The target is a TfoX/Sxy family protein from Actinomycetota, possibly a single domain of it.

Target sequence: MTAQTPQEALARRIRRVLAGRQTREVSMFGGLSFMVDESLAVAARRDGSLLVRVDPAERDEVMQRPGAGPALMKSGRAMGDGWLAVAPDAVVDDDAVGFWVDVGLAARPQ

Starting binder sequence: SDEGLSPEERARRRRIAAVLAVRKNRVADRIQEILREGPAEDPRVRRRINRLFREYRRFVVREFGDDPFAHAILRLYVRIARSQLWGE

In silico complex, binder last:
Amino acid sequence: MTAQTPQEALARRIRRVLAGRQTREVSMFGGLSFMVDESLAVAARRDGSLLVRVDPAERDEVMQRPGAGPALMKSGRAMGDGWLAVAPDAVVDDDAVGFWVDVGLAARPQ
Amino acid sequence: SDEGLSPEERARRRRIAAVLAVRKNRVADRIQEILREGPAEDPRVRRRINRLFREYRRFVVREFGDDPFAHAILRLYVRIARSQLWGE
């Protein structure tokens, strides 16, 4: 058994939280996106951070939580107010991941 | 969800998904090569990447015609790519 990467560890936590839902995992650009109802809810990034879709109206409130910050593109530019990223240290347990997955699920476009 | 599908339809969908996943990986690799030349926000880079999406769509049409499952997968992959490249 090889040591798992931070991304692999995060992906396992996301899978546990999403157990029982119809989901699809798509690997692209080094990230692993978790799709629910054909919409991206969260993604495990290569560095172990969590990309989260967020309702822009709720963004300021949830950004107060530890480790939450702007989601950045590879260029360093922000992805916009519908997205945030959570630092790896803030998504190390299932309760934390569960909170953020719920945020992402609630924020999906309708 | 595969619920309510015949075994034959589930197998067909898996074959389509497998073919499209292999091609998606090739397209993603080509996008990463382009991104070494400039940032995704550069209009020239964006045009080159959008050309690859059109090429992928043509591949889907060539291999599967207007099959609604194949085109749903295409739309899914393009949506993910655009989210990660441009925050859309």

Every structure here is a computer model, and every statement about binding is a prediction drawn from the modeled interface, not a measurement.

The first step mutates the binder from D to A at position 2, L to S at position 76 and E to R at position 88. This variant is predicted to bind far more weakly than the starting design, which remains the running best. No reliable bound arrangement emerges. The binder's loop residues D2 and E88 only graze the target beforehand, whereas L76, in helix 3, rests against target M35 and E38. Losing that hydrophobic side chain is a plausible cause, though the mutations are not separated.

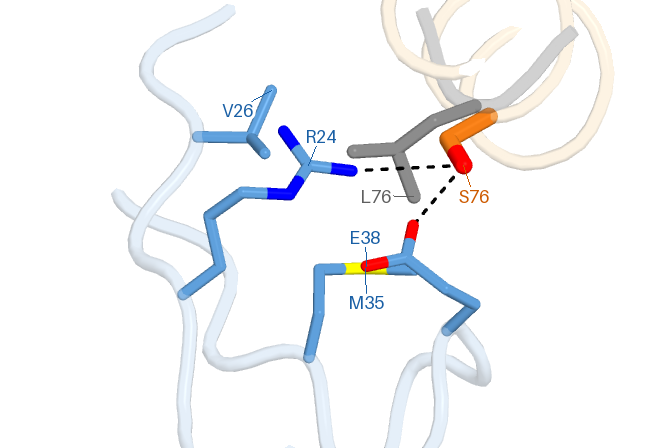
L to S at position 76 is shown near target R24, V26, M35 and E38, with the old side chain gray, the new one orange and target residues blue. Dashes in these pictures mark polar contacts in a single prediction; some don't hold up in repeat predictions, and the text doesn't count them.

Carrying E to D at position 41, V to A at position 45 and Q to F at position 84, the binder is expected to be weaker than the running best, which stays. Again the model cannot place it with confidence. Beforehand, the binder's E41 reaches from a loop to target M73, S75 and R77, its Q84 in helix 3 meets target F29 and hydrogen-bonds to S33, and its V45 has no lasting contact. Which loss matters is unclear.

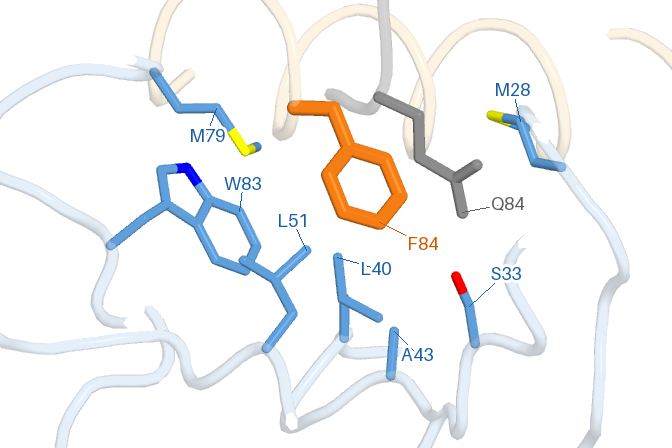
Q to F at position 84 is shown near target M28, S33, L40, L51 and W83.

The next step examines E to A at position 3, F to Y at position 69 and I to T at position 73. Predicted binding improves, and all three are carried forward. In helix 3, the binder's T73 hydrogen-bonds to target R24, where isoleucine had no stable contact. Its Y69 only brushes that arginine, as phenylalanine did, and position 3 stays out of contact. A hydroxyl that can accept a bond from arginine is the likeliest source of the gain.

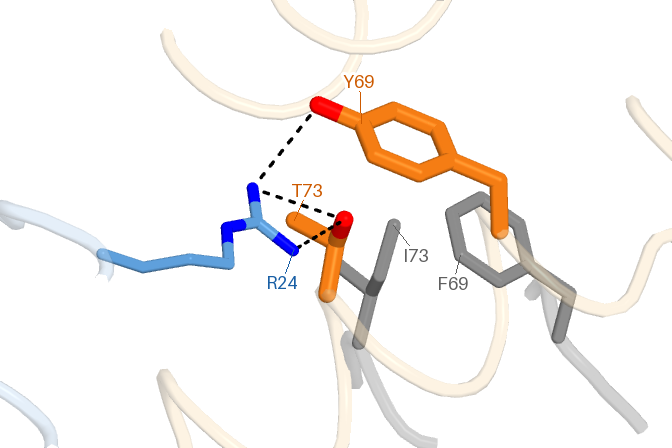
I to T at position 73 and F to Y at position 69 are shown with target R24.

Should the binder carry Q to Y at position 32, Y to F at position 56 and Q to F at position 84, its computed affinity holds about steady, so none is kept. In helix 1, Y32 settles against target F29, which glutamine hardly reached. The binder's F84 retains F29 and extends to target L51, M73 and M79, while position 56 remains unengaged. The added contacts bring no net benefit, for reasons they do not reveal.

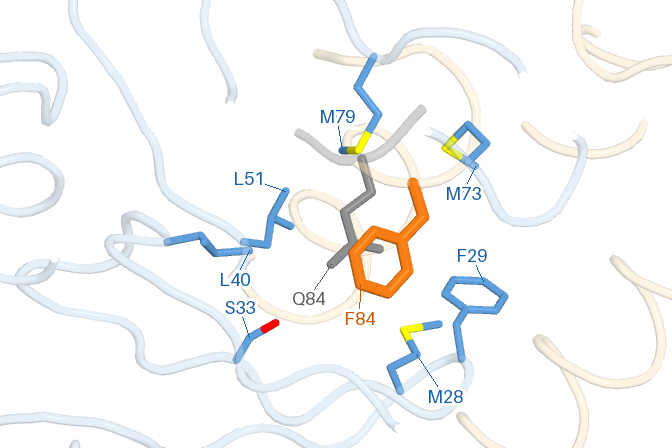
Q to F at position 84 is shown near target F29, L51, M73 and M79.

The variant with K to F at position 24, L to M at position 76 and Q to M at position 84 is predicted to bind far more weakly than the running best and is dropped. The binder's K24, in helix 1, hydrogen-bonds to the backbone of target S27 and lies along V26 and M28. Phenylalanine cannot donate that bond and keeps only M28. The binder also shifts: its M76 meets target V26 and M35 but loses R24 and E38, and its M84 adds target M79. Losses at both 24 and 76 may contribute.

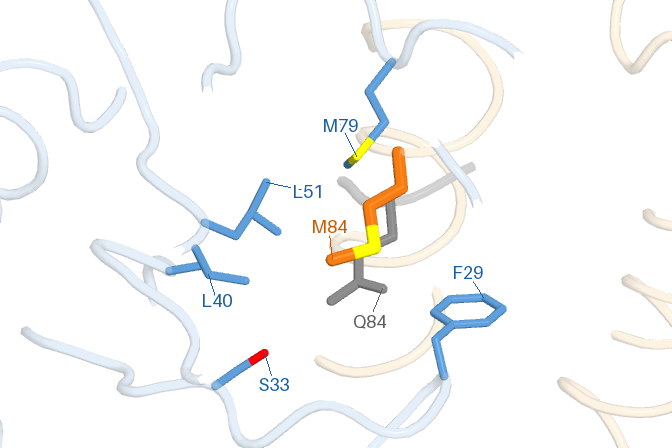
Q to M at position 84 is shown near target F29, S33, L40, L51 and M79.

Carrying A to V at position 28 alone, the binder is predicted to be stronger and becomes the running best. Alanine at this helix 1 position touches target F29, while valine reaches target M28 as well. A little more hydrophobic bulk appears to fill the space beside these residues, even though the binder's A81 loses its contact with F29.

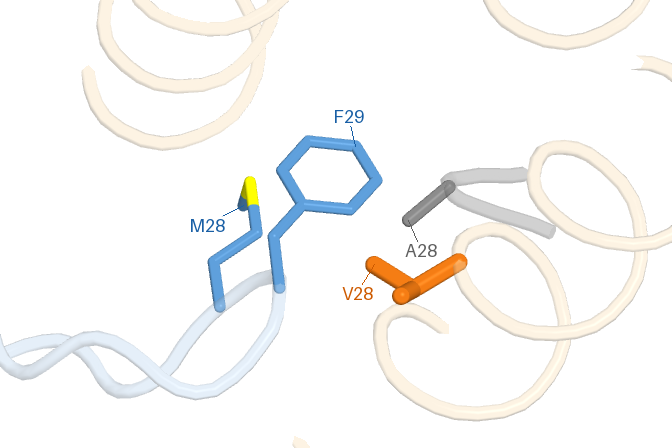
A to V at position 28 is shown with target M28 and F29.

This step tests N to F at position 50 with Q to L at position 84. Modeled binding strengthens, and both are kept. The binder's L84 preserves the contact with target F29 and adds L40, and its R79 gains a salt bridge with target E38. Position 50, in helix 2, has no persistent contact either way. Leucine probably suits this nonpolar patch better than glutamine, though an indirect effect of F50 cannot be excluded.

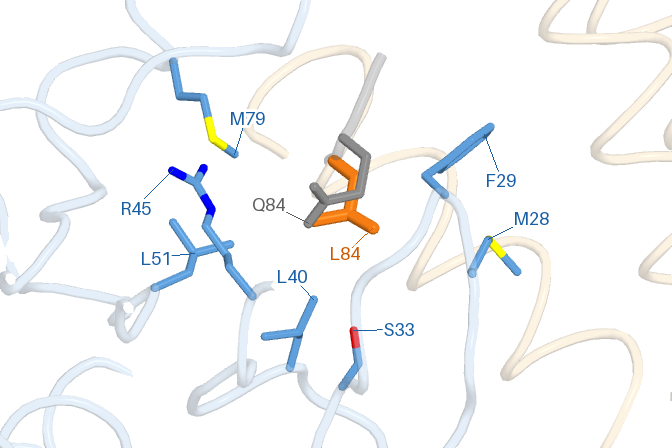
Q to L at position 84 is shown near target M28, F29, S33, L40 and L51.

With Y to F at position 69, expected affinity stays about level, and tyrosine is retained. Either ring lies against target R24, and a new backbone hydrogen bond between binder D2 and target Q22 brings no evident benefit. The tyrosine hydroxyl seems dispensable, which supports T73 as the useful mutation in the third step.

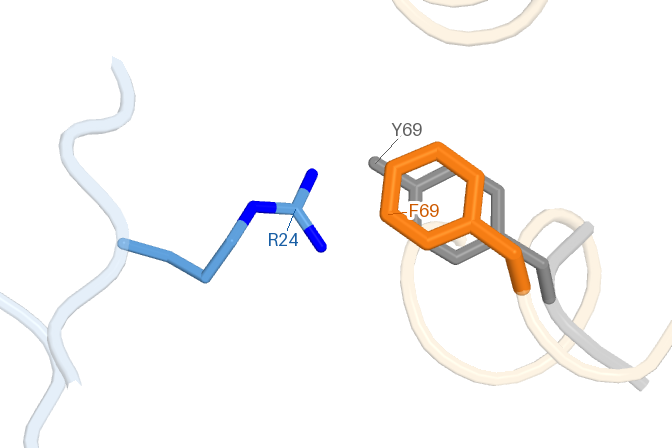
Y to F at position 69 is shown with target R24.

The variant with V to W at position 28, E to D at position 41 and L to M at position 84 is computed to be a far weaker binder than the running best and is set aside. The binder's W28 keeps target F29 but loses M28, its shorter D41 gives up the salt bridge to target R77, and its M84 adds target M79. The binder moves, so that its Q32 finds target K74 and S75, its I31 and Q32 leave target F29, and its Y69 leaves target R24. Tryptophan may be too bulky here, but the lost charge pair could also matter.

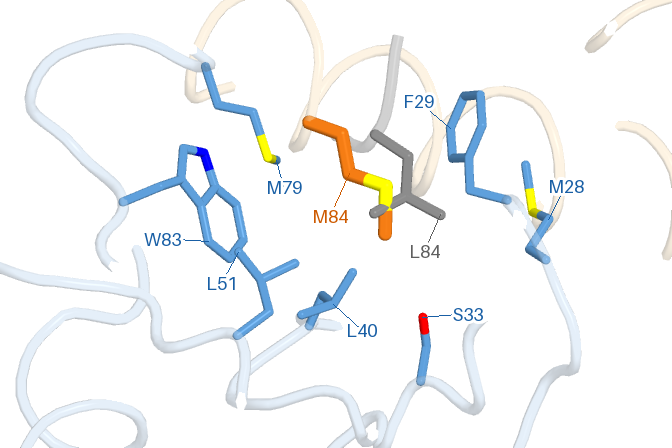
L to M at position 84 is shown near target F29, L40, L51 and M79.

Carrying L to E at position 76, A to L at position 81 and E to D at position 88, the binder is predicted to be far weaker, and the running best stands. Its E76 abandons target R24, M35 and E38 for hydrogen bonds to S39 and the L40 backbone and a salt bridge with R53. Its L81 presses more closely on target M28 and F29. However, binder V28 loses target M28, binder Y69 and T73 lose target R24, and D88 lacks the backbone hydrogen bond that E88 makes to target R53. The new polar contacts seem a poor trade for the original fit.

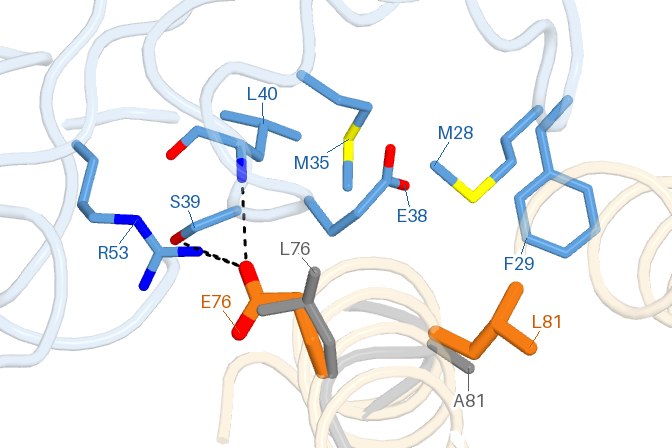
L to E at position 76 and A to L at position 81 are shown near target M28, F29, E38, S39 and R53, with the old binder laid onto the new pose.

Here E to N at position 88 is examined alone. Predicted binding declines, so glutamate stays. Asparagine at the binder's C-terminus merely skims target R53 and W83, and the backbone hydrogen bond to R53 disappears. Because that bond uses the main chain, the side chain presumably acts indirectly, with its length or charge helping to position the tail.

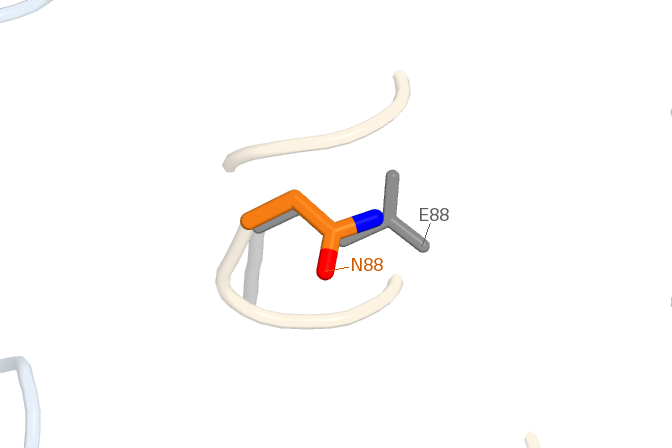
E to N at position 88 is shown, with no target residue close enough to draw.

Should the binder carry V to L at position 28, its predicted affinity falls sharply, and valine is retained. Leucine still touches target M28 and F29, but contacts elsewhere suffer. Binder Y69 and T73 lose target R24 and binder I80 loses target S33, although binder S83 gains target L40. The longer side chain may unseat helix 3, suggesting room for more than alanine but less than leucine or tryptophan.

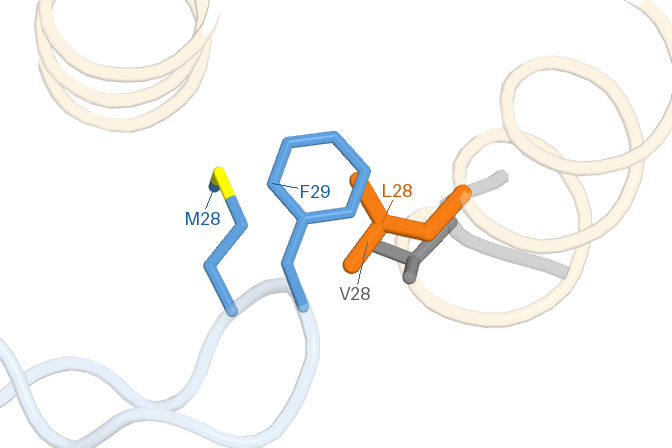
V to L at position 28 is shown with target M28 and F29.

The variant with D to E at position 2 is essentially no different from the running best in modeled binding and is not adopted. Neither acid makes a lasting target contact from the binder's N-terminal loop, so the extra length has little to act on.

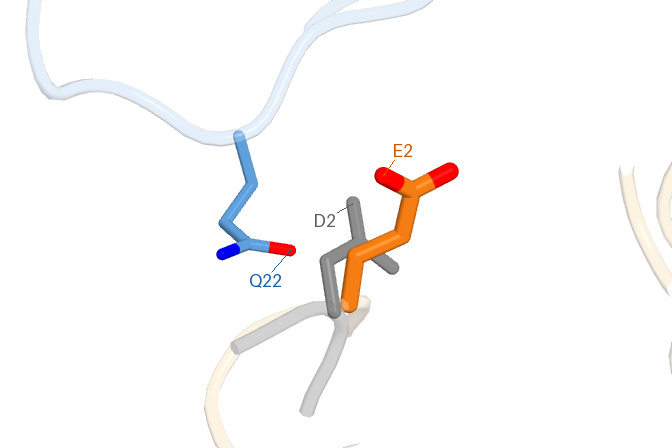
D to E at position 2 is shown near target Q22.

Carrying Q to Y at position 32 alone, the binder is expected to be stronger and becomes the running best. Both residues contact target F29, but an aromatic ring plausibly complements it better. Binder A81 also regains F29, and binder F53 in helix 2 meets target M28. The same mutation gave no net gain in the fourth step, so its companions there or the earlier background may have masked the benefit.

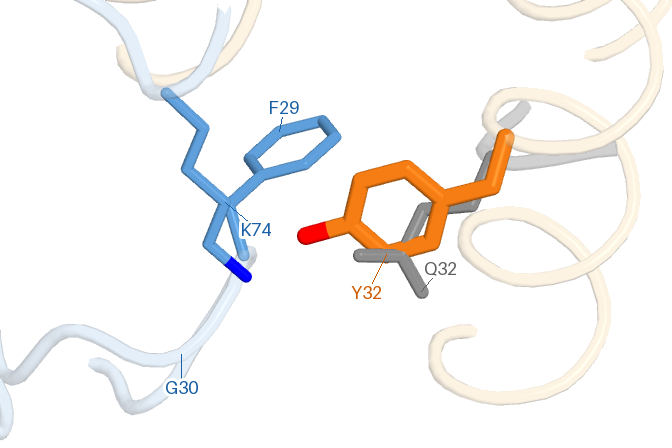
Q to Y at position 32 is shown near target F29, G30 and K74.

The next step pairs T to W at position 73 with L to Q at position 76. Predicted binding drops steeply, and both are discarded. The model finds no dependable placement for the binder. The mutations remove the hydroxyl that bonds to target R24 and the leucine that covers target R24, V26, M35 and E38, so either could be responsible.

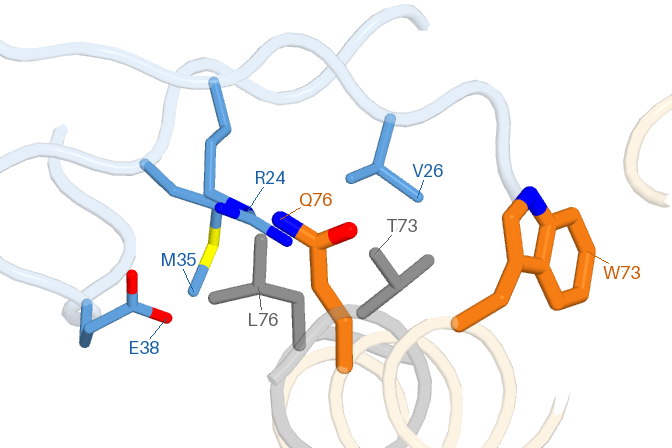
L to Q at position 76 and T to W at position 73 are shown near target R24, V26, M35 and E38.

With L to F at position 76, L to F at position 84 and E to D at position 88, computed affinity falls, leaving the running best in place. The binder's F76 keeps target R24, M35 and E38 but loses V26, while its F84 adds target L51 to F29 and L40. Its D88 again lacks the bond to target R53. Since asparagine at 88 lowers predicted binding unaided, the rings are not necessarily at fault.

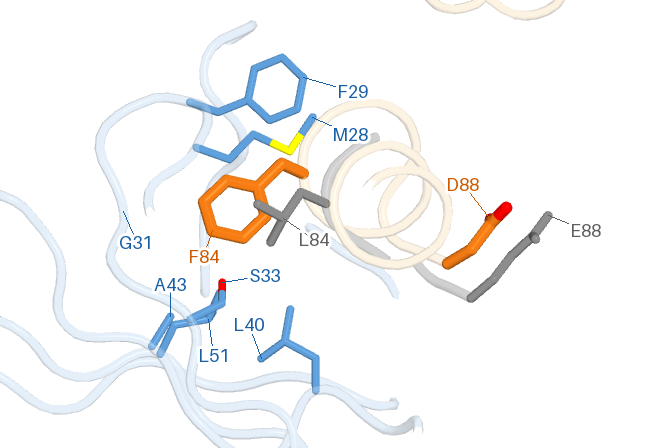
L to F at position 84 and E to D at position 88 are shown, with target residues including F29, L40 and L51.

The variant with R to A at position 79, A to P at position 81 and S to M at position 83 is predicted to bind far more weakly than the running best and is not kept. All three lie in helix 3. Alanine forfeits the salt bridge and backbone hydrogen bond to target E38. The binder's M83 keeps target W83 and gains L40 and L51, but loses serine's hydrogen bond to R53. Its P81 touches target M28 and F29, yet proline may distort the helix, which would fit binder L84 losing target L40 and binder L85 losing target F29.

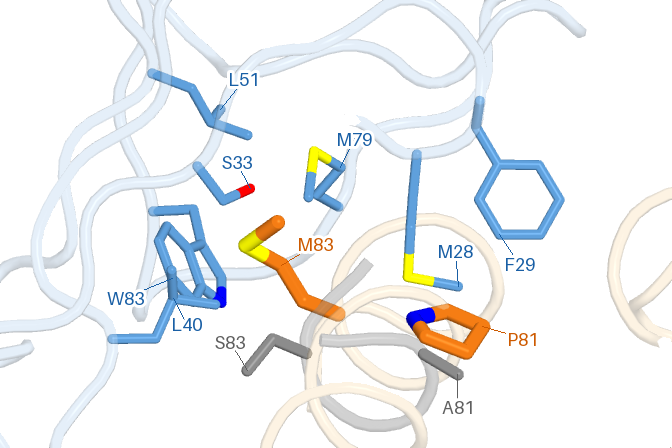
S to M at position 83 and A to P at position 81 are shown near target M28, F29, L40, L51 and W83.

Carrying E to L at position 41, G to Y at position 87 and E to L at position 88, the binder is expected to be weaker, and the running best is unchanged. Its L41 cannot form the salt bridge with target R77. In the tail, Y87 lies against target M73, M79 and W83 and hydrogen-bonds to the M79 backbone, while L88 turns to target F29. The tail's backbone bonds to target W83 and R53 are lost, and the added hydrophobic contact apparently fails to compensate.

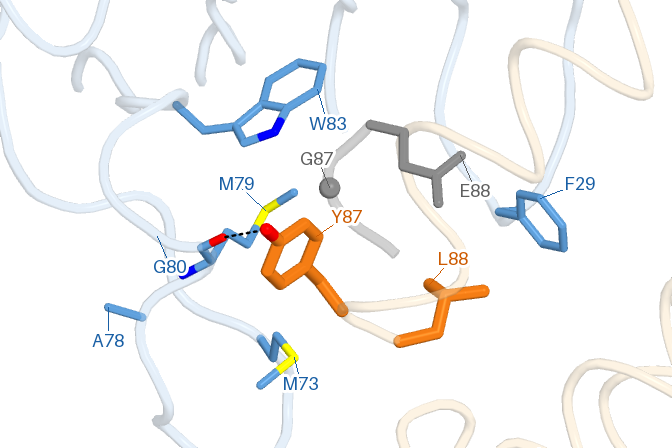
G to Y at position 87 and E to L at position 88 are shown near target F29, M73, M79 and W83, with the old binder laid onto the new pose.

The best design overall is the one reached with Q to Y at position 32. It differs from the start by carrying A3, V28, Y32, F50, Y69, T73 and L84, has a confidently modeled interface, and is predicted to bind far more strongly.

Final binder sequence: SDAGLSPEERARRRRIAAVLAVRKNRVVDRIYEILREGPAEDPRVRRRIFRLFREYRRFVVREFGDDPYAHATLRLYVRIARSLLWGE

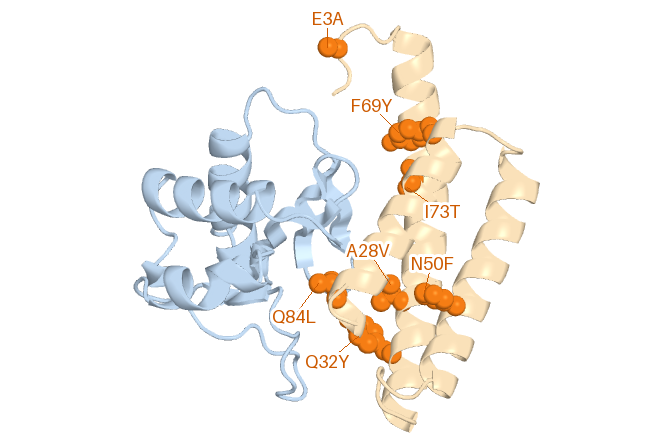
The final complex is shown with the target pale blue, the binder pale orange and the side chains that differ from the start as orange spheres.

The predictions favor a closely fitted hydrophobic core around target M28 and F29, supplied by binder V28, I31, Y32, F53, Y77, A81, L84 and L85. Binder L76 and I80 extend it across the target's strands at V26 and M35. The clearest preferences are a compact valine at 28 and an aromatic ring at 32. Leucine is the best-supported choice at 84 and at 76, where every replacement accompanies weaker predicted binding, though none is tested alone.

Around that core, the models favor polar partners: binder T73 for target R24 with a ring at 69 alongside, K24 for the target S27 backbone, R75 and R79 for target E38, E41 for target R77, and S83 for target R53. They also favor keeping the binder's G87 and E88, whose backbones bond to target W83 and R53. They disfavor leucine or larger at 28 and replacing the terminal glutamate, and, less certainly, polar residues at 76, proline in helix 3 and trading the peripheral polar bonds for extra hydrophobic contact.